The target was a putative TetR family transcriptional regulator from Actinomycetes.

Target sequence: MGSAERLIASMQELLWERGYSGTSPRAVQEMADVGQGSMYHHFQGKADLAVAAEHLMGRELQTQINERLSSGQTTVDKIAAFLTIDEHVLRGCRLGRLVQDTEVASNDELRAPIQTMFVWIQQNIASTLEDGRSNGEIRPDANIEALAATILAVRQGAYVLARAAQSEEPFRKAADGLIEMLTHGVCV

Starting minibinder sequence: GEIERLQARLARLQAQLAEAQRKKAEAEAAIPSSPSPIRIKAEAESHQVNIENLQHLIRTVKRFLQ

All structures and binding effects described here were computed, not measured.

The first candidate made the replacements E43Y and F64W in the binder, and predicted binding was greatly reduced. In the starting design, E43 lay against target H55, and F64 against target E130 and S134, both from the binder's second helix. The larger aromatic side chains may have crowded either site, but the candidate could not be placed reliably on the target, so the cause stayed uncertain.

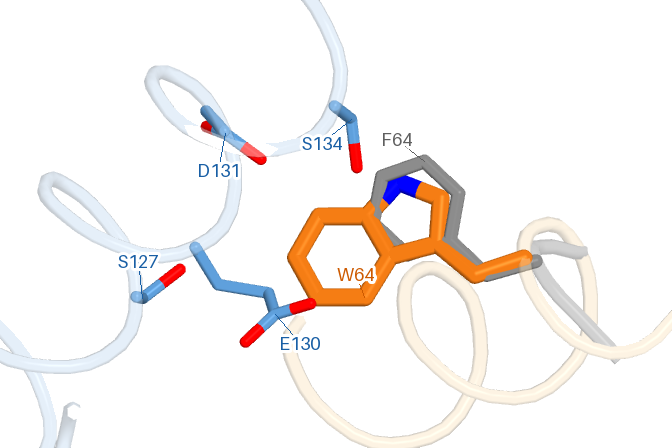
F64W laid onto the earlier pose near target E130, D131 and S134, with the old side chain gray, the new one orange and target residues blue. Only one of the repeated predictions is pictured each time, with dashes for its possible hydrogen bonds; some don't hold up in repeat predictions, and the text doesn't count them.

With P35S and R39I, predicted affinity fell sharply. Binder P35, in the loop between the helices, had rested on target Q44. Binder R39 had stretched across target D48, V51 and A52, forming a salt bridge with D48. No dependable model of the new complex emerged. Isoleucine cannot pair with a carboxylate, which offered one explanation, although losing the rigid proline could also have mattered.

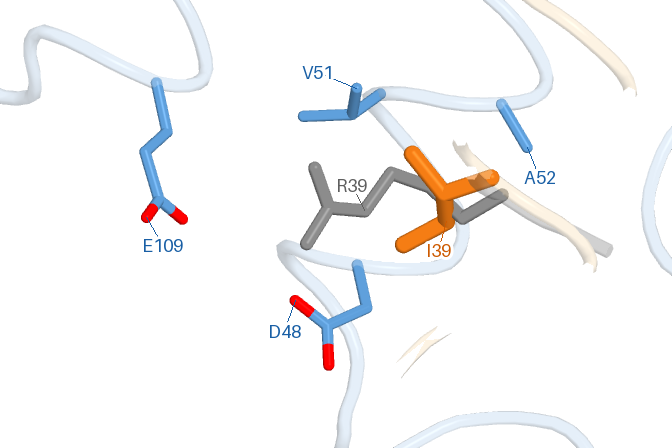
R39I with target D48, V51, A52 and E109.

R39G with L57I also ranked far below the incumbent, which was still the starting design. Binder L57 had only grazed target Q123 and S127, and isoleucine was a modest change there. Glycine at 39 removed both the charge and the packing surface of arginine, and it tends to loosen helices. That made it the likelier culprit, though the binding mode was too uncertain to check.

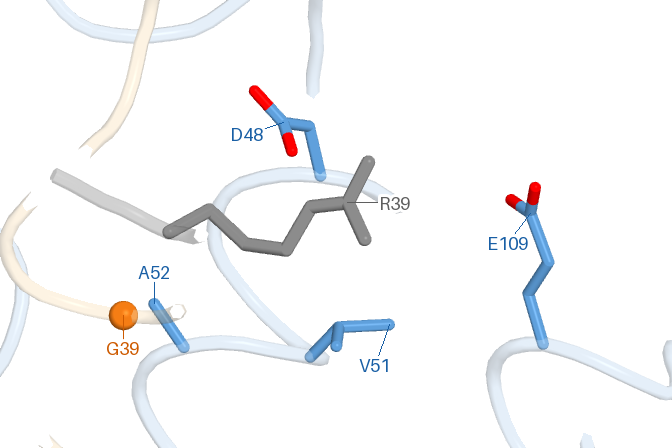
R39G with target D48, V51, A52 and E109.

The pair L13I and L57V was predicted to weaken binding. Binder L13, in the first helix, had brushed target Q123, whereas isoleucine made no lasting contact. At 57, valine still skimmed target S127 but no longer reached Q123. New packing between binder V49 and target Q62 did not make up the difference. Both replacements branch close to the backbone, which may have cost reach or helix stability.

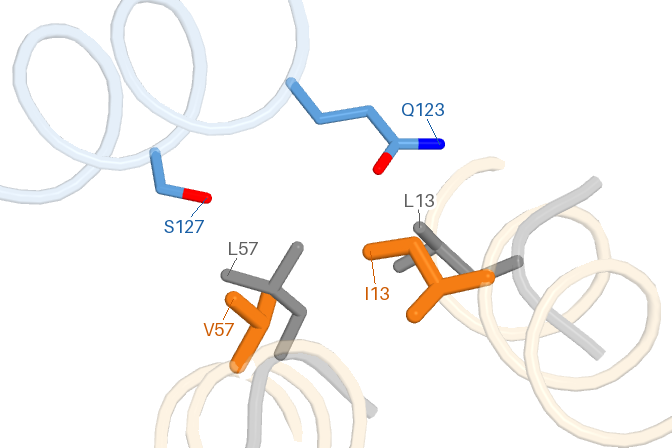
L57V and L13I with target Q123 and S127.

Combining A42M and S46R was predicted to destabilize the complex severely. Binder A42 had sat lightly against target H55 and R59, while binder S46 packed on H55 and hydrogen-bonded to it. The candidate had no trustworthy pose. Long side chains plausibly overfilled this close approach, and arginine would also have put positive charge near target R59.

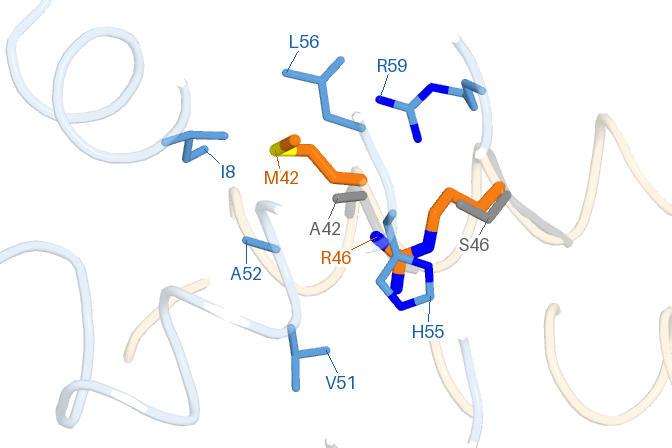
S46R and A42M laid onto the earlier pose, with target residues including A52, H55 and R59.

E19D together with A42N ranked much lower as well. Binder E19 had no persistent target contact, and A42 only a faint one with target H55 and R59. Asparagine may have been too large or polar for that spot, and both new residues favor helices less than the old ones. Without a credible model of the complex, these explanations could not be separated.

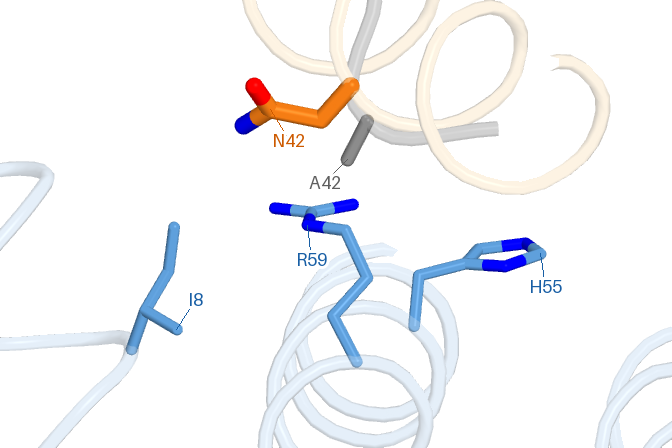
A42N laid onto the earlier pose near target I8, H55 and R59.

N53A alone left predicted binding essentially unchanged, and it was not kept. Binder N53 had packed against target W120, while alanine made only glancing contact with W120, Q123, N124 and S127. Elsewhere, binder R9 settled against target E130 and I144, and the hydrogen bond from binder Q16 to target Q123 disappeared. In this background the asparagine seemed dispensable, perhaps because other contacts adjusted.

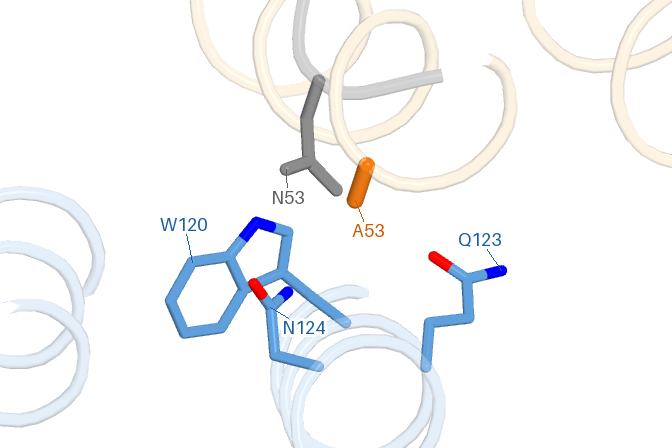
N53A with target W120, Q123 and N124.

S33T and V49S improved predicted binding, and this candidate became the incumbent. Binder position 33 had no steady contact before or after. At 49, valine had only skimmed target R59 and Q62, whereas serine hydrogen-bonded to Q62. A hydroxyl probably suited this polar patch better than a hydrocarbon, although the pairing left the credit uncertain. Binder R5 also gained a hydrogen bond to the backbone of target P140.

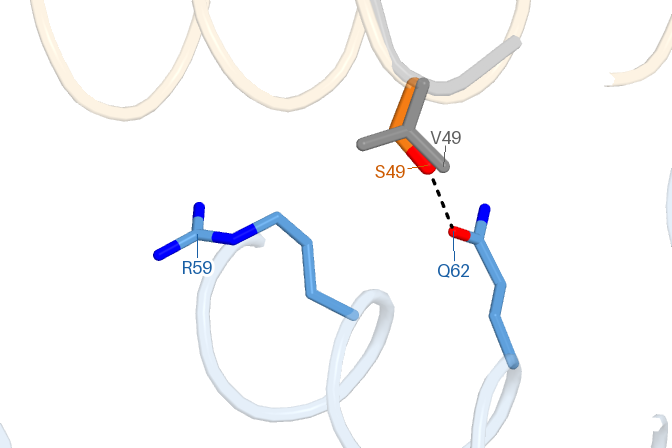
V49S with target R59 and Q62.

After L13F, predicted affinity stayed about level and the incumbent remained. Leucine and phenylalanine both packed against target Q123, so the ring seemed to add little. Binder R9 gained a salt bridge with target E130 but left target A126, and binder R5 lost its bond to target P140, changes that may have offset one another.

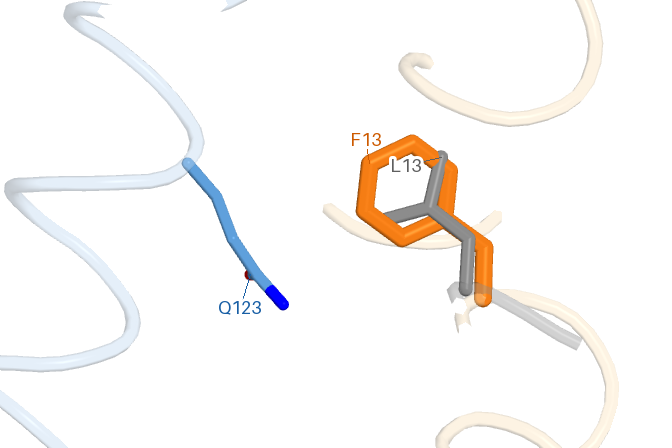
L13F with target Q123.

The candidate carrying L6P and S46K ranked far lower. Binder L6 had packed on target E130, and S46 had hydrogen-bonded to target H55. The model could not settle on a convincing complex, and either replacement might have been responsible. Proline disrupts backbone hydrogen bonding within a helix, while lysine brought length and positive charge close to target H55 and R59.

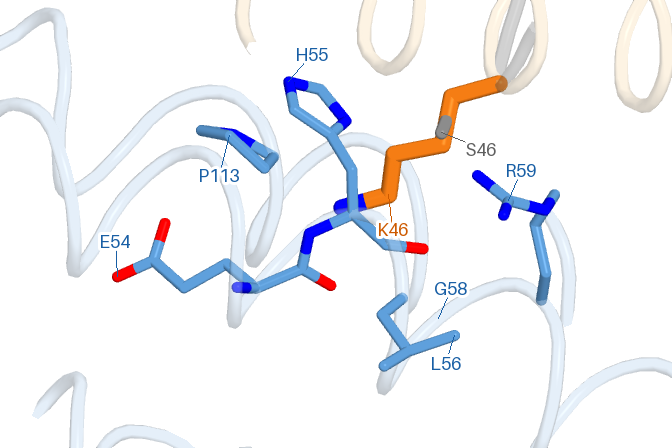
S46K laid onto the earlier pose, with target residues including E54, H55 and R59.

A30S with S46T was predicted to strengthen binding, and both were carried forward. Binder position 30 stayed clear of the target. Threonine at 46 preserved serine's packing and hydrogen bond with target H55 and added a hydrogen bond to target R59. A compact hydroxyl side chain thus appeared to fit where arginine and lysine may not have, though A30S could have contributed. Binder R9 also formed a salt bridge with target E130 and a hydrogen bond with target S127.

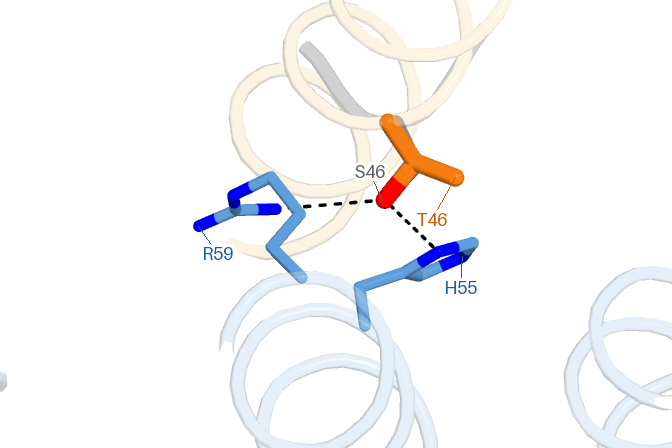
S46T with target H55 and R59.

Predicted affinity rose with A20T, which joined the incumbent. Neither alanine nor threonine at this position in the first helix made steady contact with the target. Elsewhere, binder N53 gained a hydrogen bond to target N66, while binder R9 lost the one to target S127. The effect was presumably indirect, and the contacts did not clearly explain it.

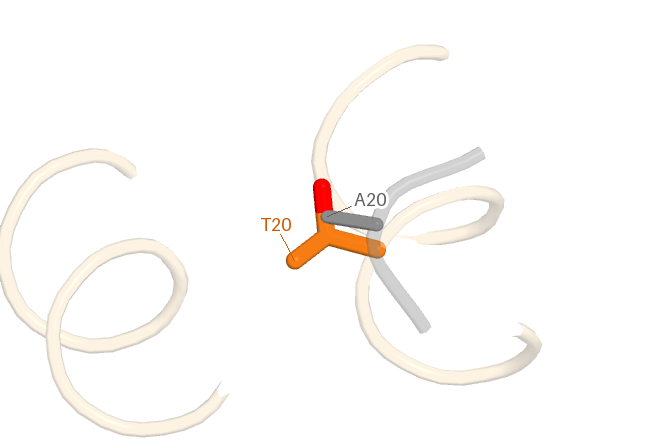
A20T, with no target residue close enough to be drawn.

P35L and L54T reduced predicted binding. Leucine in the binder's loop kept proline's packing on target Q44 and even added a backbone hydrogen bond to it. Threonine at 54 gave up leucine's light touch on target Q123. The salt bridge from binder R9 to target E130 and the hydrogen bond from binder N53 to target N66 both vanished. A looser loop or a less stable second helix might have unsettled those contacts.

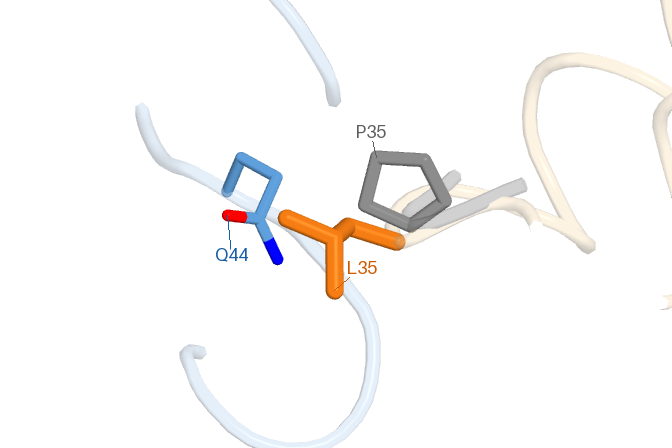
P35L with target Q44.

Next came R9L and R39K, which were predicted to destabilize the complex greatly. Binder R9 had packed on target S127 and E130 and formed salt bridges with E130 and D131. Leucine lost these and merely grazed target E145. Lysine at 39, by contrast, retained the salt bridge to target D48 and added one to E109. The contacts therefore pointed toward the lost charge at 9, although lysine was never shown to be harmless on its own.

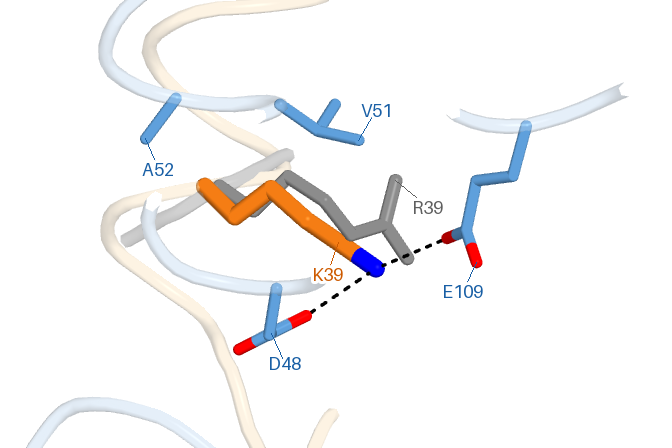
R39K with target D48, V51, A52 and E109.

L6Y plus N53S ranked below the incumbent. Tyrosine at 6 packed on target E130 and hydrogen-bonded to it, where leucine had only brushed target S134. Serine at 53 still packed on target W120 and bonded to it, but lost asparagine's hydrogen bonds to target N66 and N124. Binder R9 also lost its salt bridge with target D131. Since alanine had been tolerated at 53 before the bond to N66 appeared, either that position had grown more important or the tyrosine was costly.

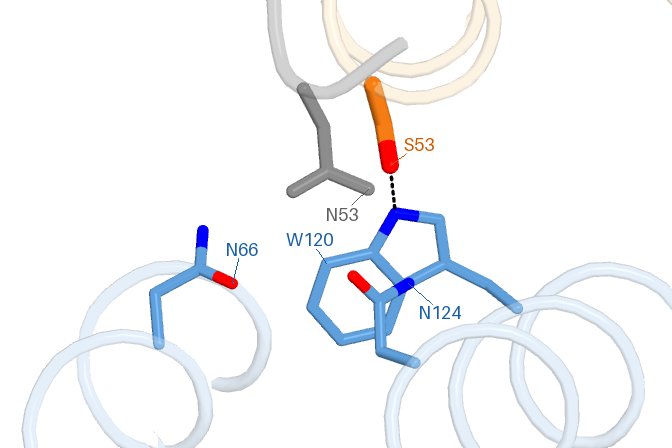
N53S with target N66, W120 and N124.

E43K by itself caused a large fall in predicted affinity. Lysine packed against target H55 just as glutamate had, so the local contacts did not account for the drop. Charge was a plausible cause, since an acid should sit more comfortably than a base near target H55 and R59. Farther away, binder R9 lost its salt bridges with target E130 and D131, and binder A42 came off target A52.

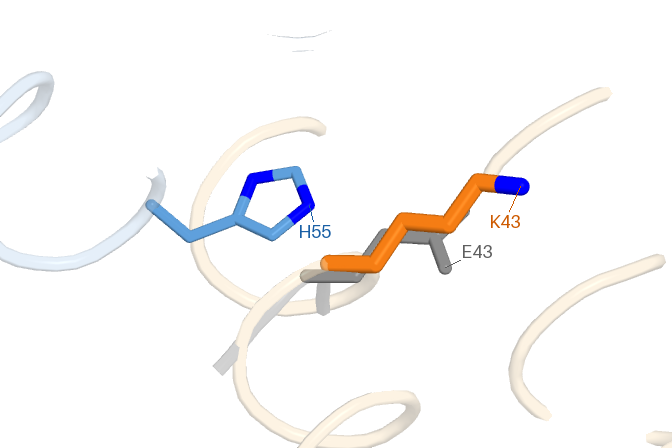
E43K with target H55.

S49N made no appreciable difference to predicted binding and was not adopted. Like serine, asparagine packed on target R59 and hydrogen-bonded to target Q62, while binder R9 regained a hydrogen bond to target S127. This supported the idea that either small polar side chain could do the job at 49.

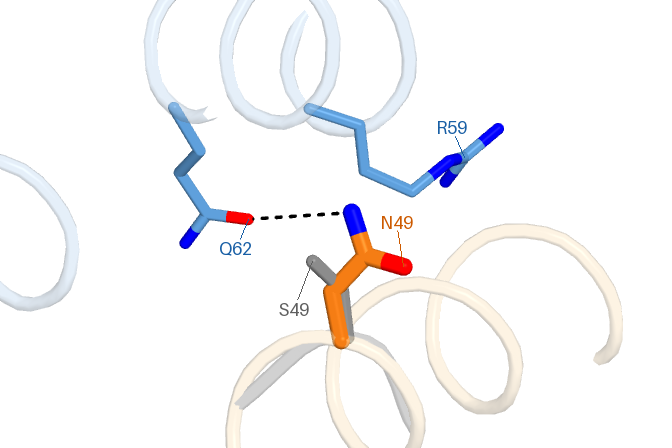
S49N with target R59 and Q62.

Together, Q16L and E45W were predicted to weaken binding. Leucine at 16 traded glutamine's hydrogen bond with target Q123 for packing on target V119. Tryptophan at 45 still lay against target R59 but could not replace glutamate's salt bridge. Binder R9 also shifted from target E130 toward Q123 and E145. Hydrophobic contact seemed a poor exchange for these polar pairings, though neither replacement was tested separately.

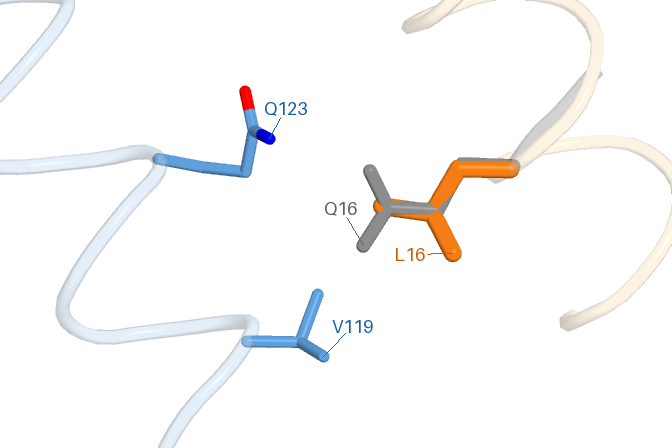
Q16L near target V119 and Q123, with the old binder laid onto the new pose.

The best design overall carried A20T, A30S, S33T, S46T and V49S. It ranked far above the start in predicted binding, and its interface was modelled with confidence.

Final sequence: GEIERLQARLARLQAQLAETQRKKAEAEASIPTSPSPIRIKAEAETHQSNIENLQHLIRTVKRFLQ

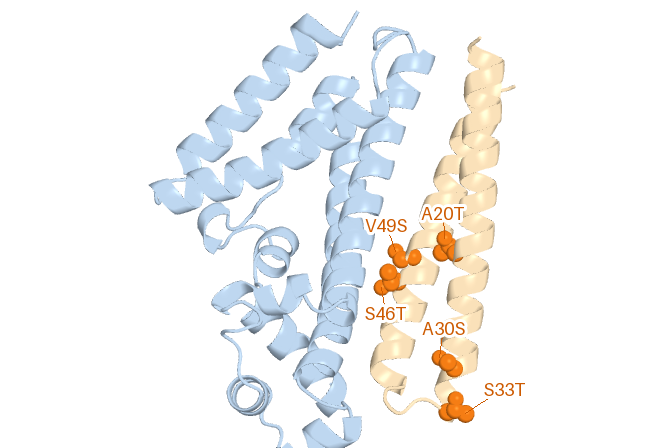
The final complex, with the target pale blue, the binder pale orange and side chains that differ from the start as orange spheres.

For this target, the predictions favored a largely polar second helix running past target H55, R59 and Q62. That meant acids at binder 43 and 45, alanine at 42, a compact hydroxyl side chain at 46 and serine or asparagine at 49. They also favored positive charge opposite the target's acidic patches, with binder R39 at target D48 and binder R9 at target E130 and D131.

Around that core, binder N53 hydrogen-bonded to target N66 and N124 beside W120, and binder Q16 to target Q123. Hydrophobic packing came from binder P35 on target Q44, binder I38 on target H42 and F43, binder L57 on target S127, and binder F64 on target D131, S134 and N135. Threonine at binder 20 helped predicted binding without any steady contact of its own.

The clearest thing to avoid was lysine at binder 43. The predictions also argued against larger side chains at 42, long basic ones at 46, uncharged ones at 9 or 39, proline within the first helix, and hydrophobic replacements at 16 and 45. Those warnings were less certain, because each came from candidates with paired replacements.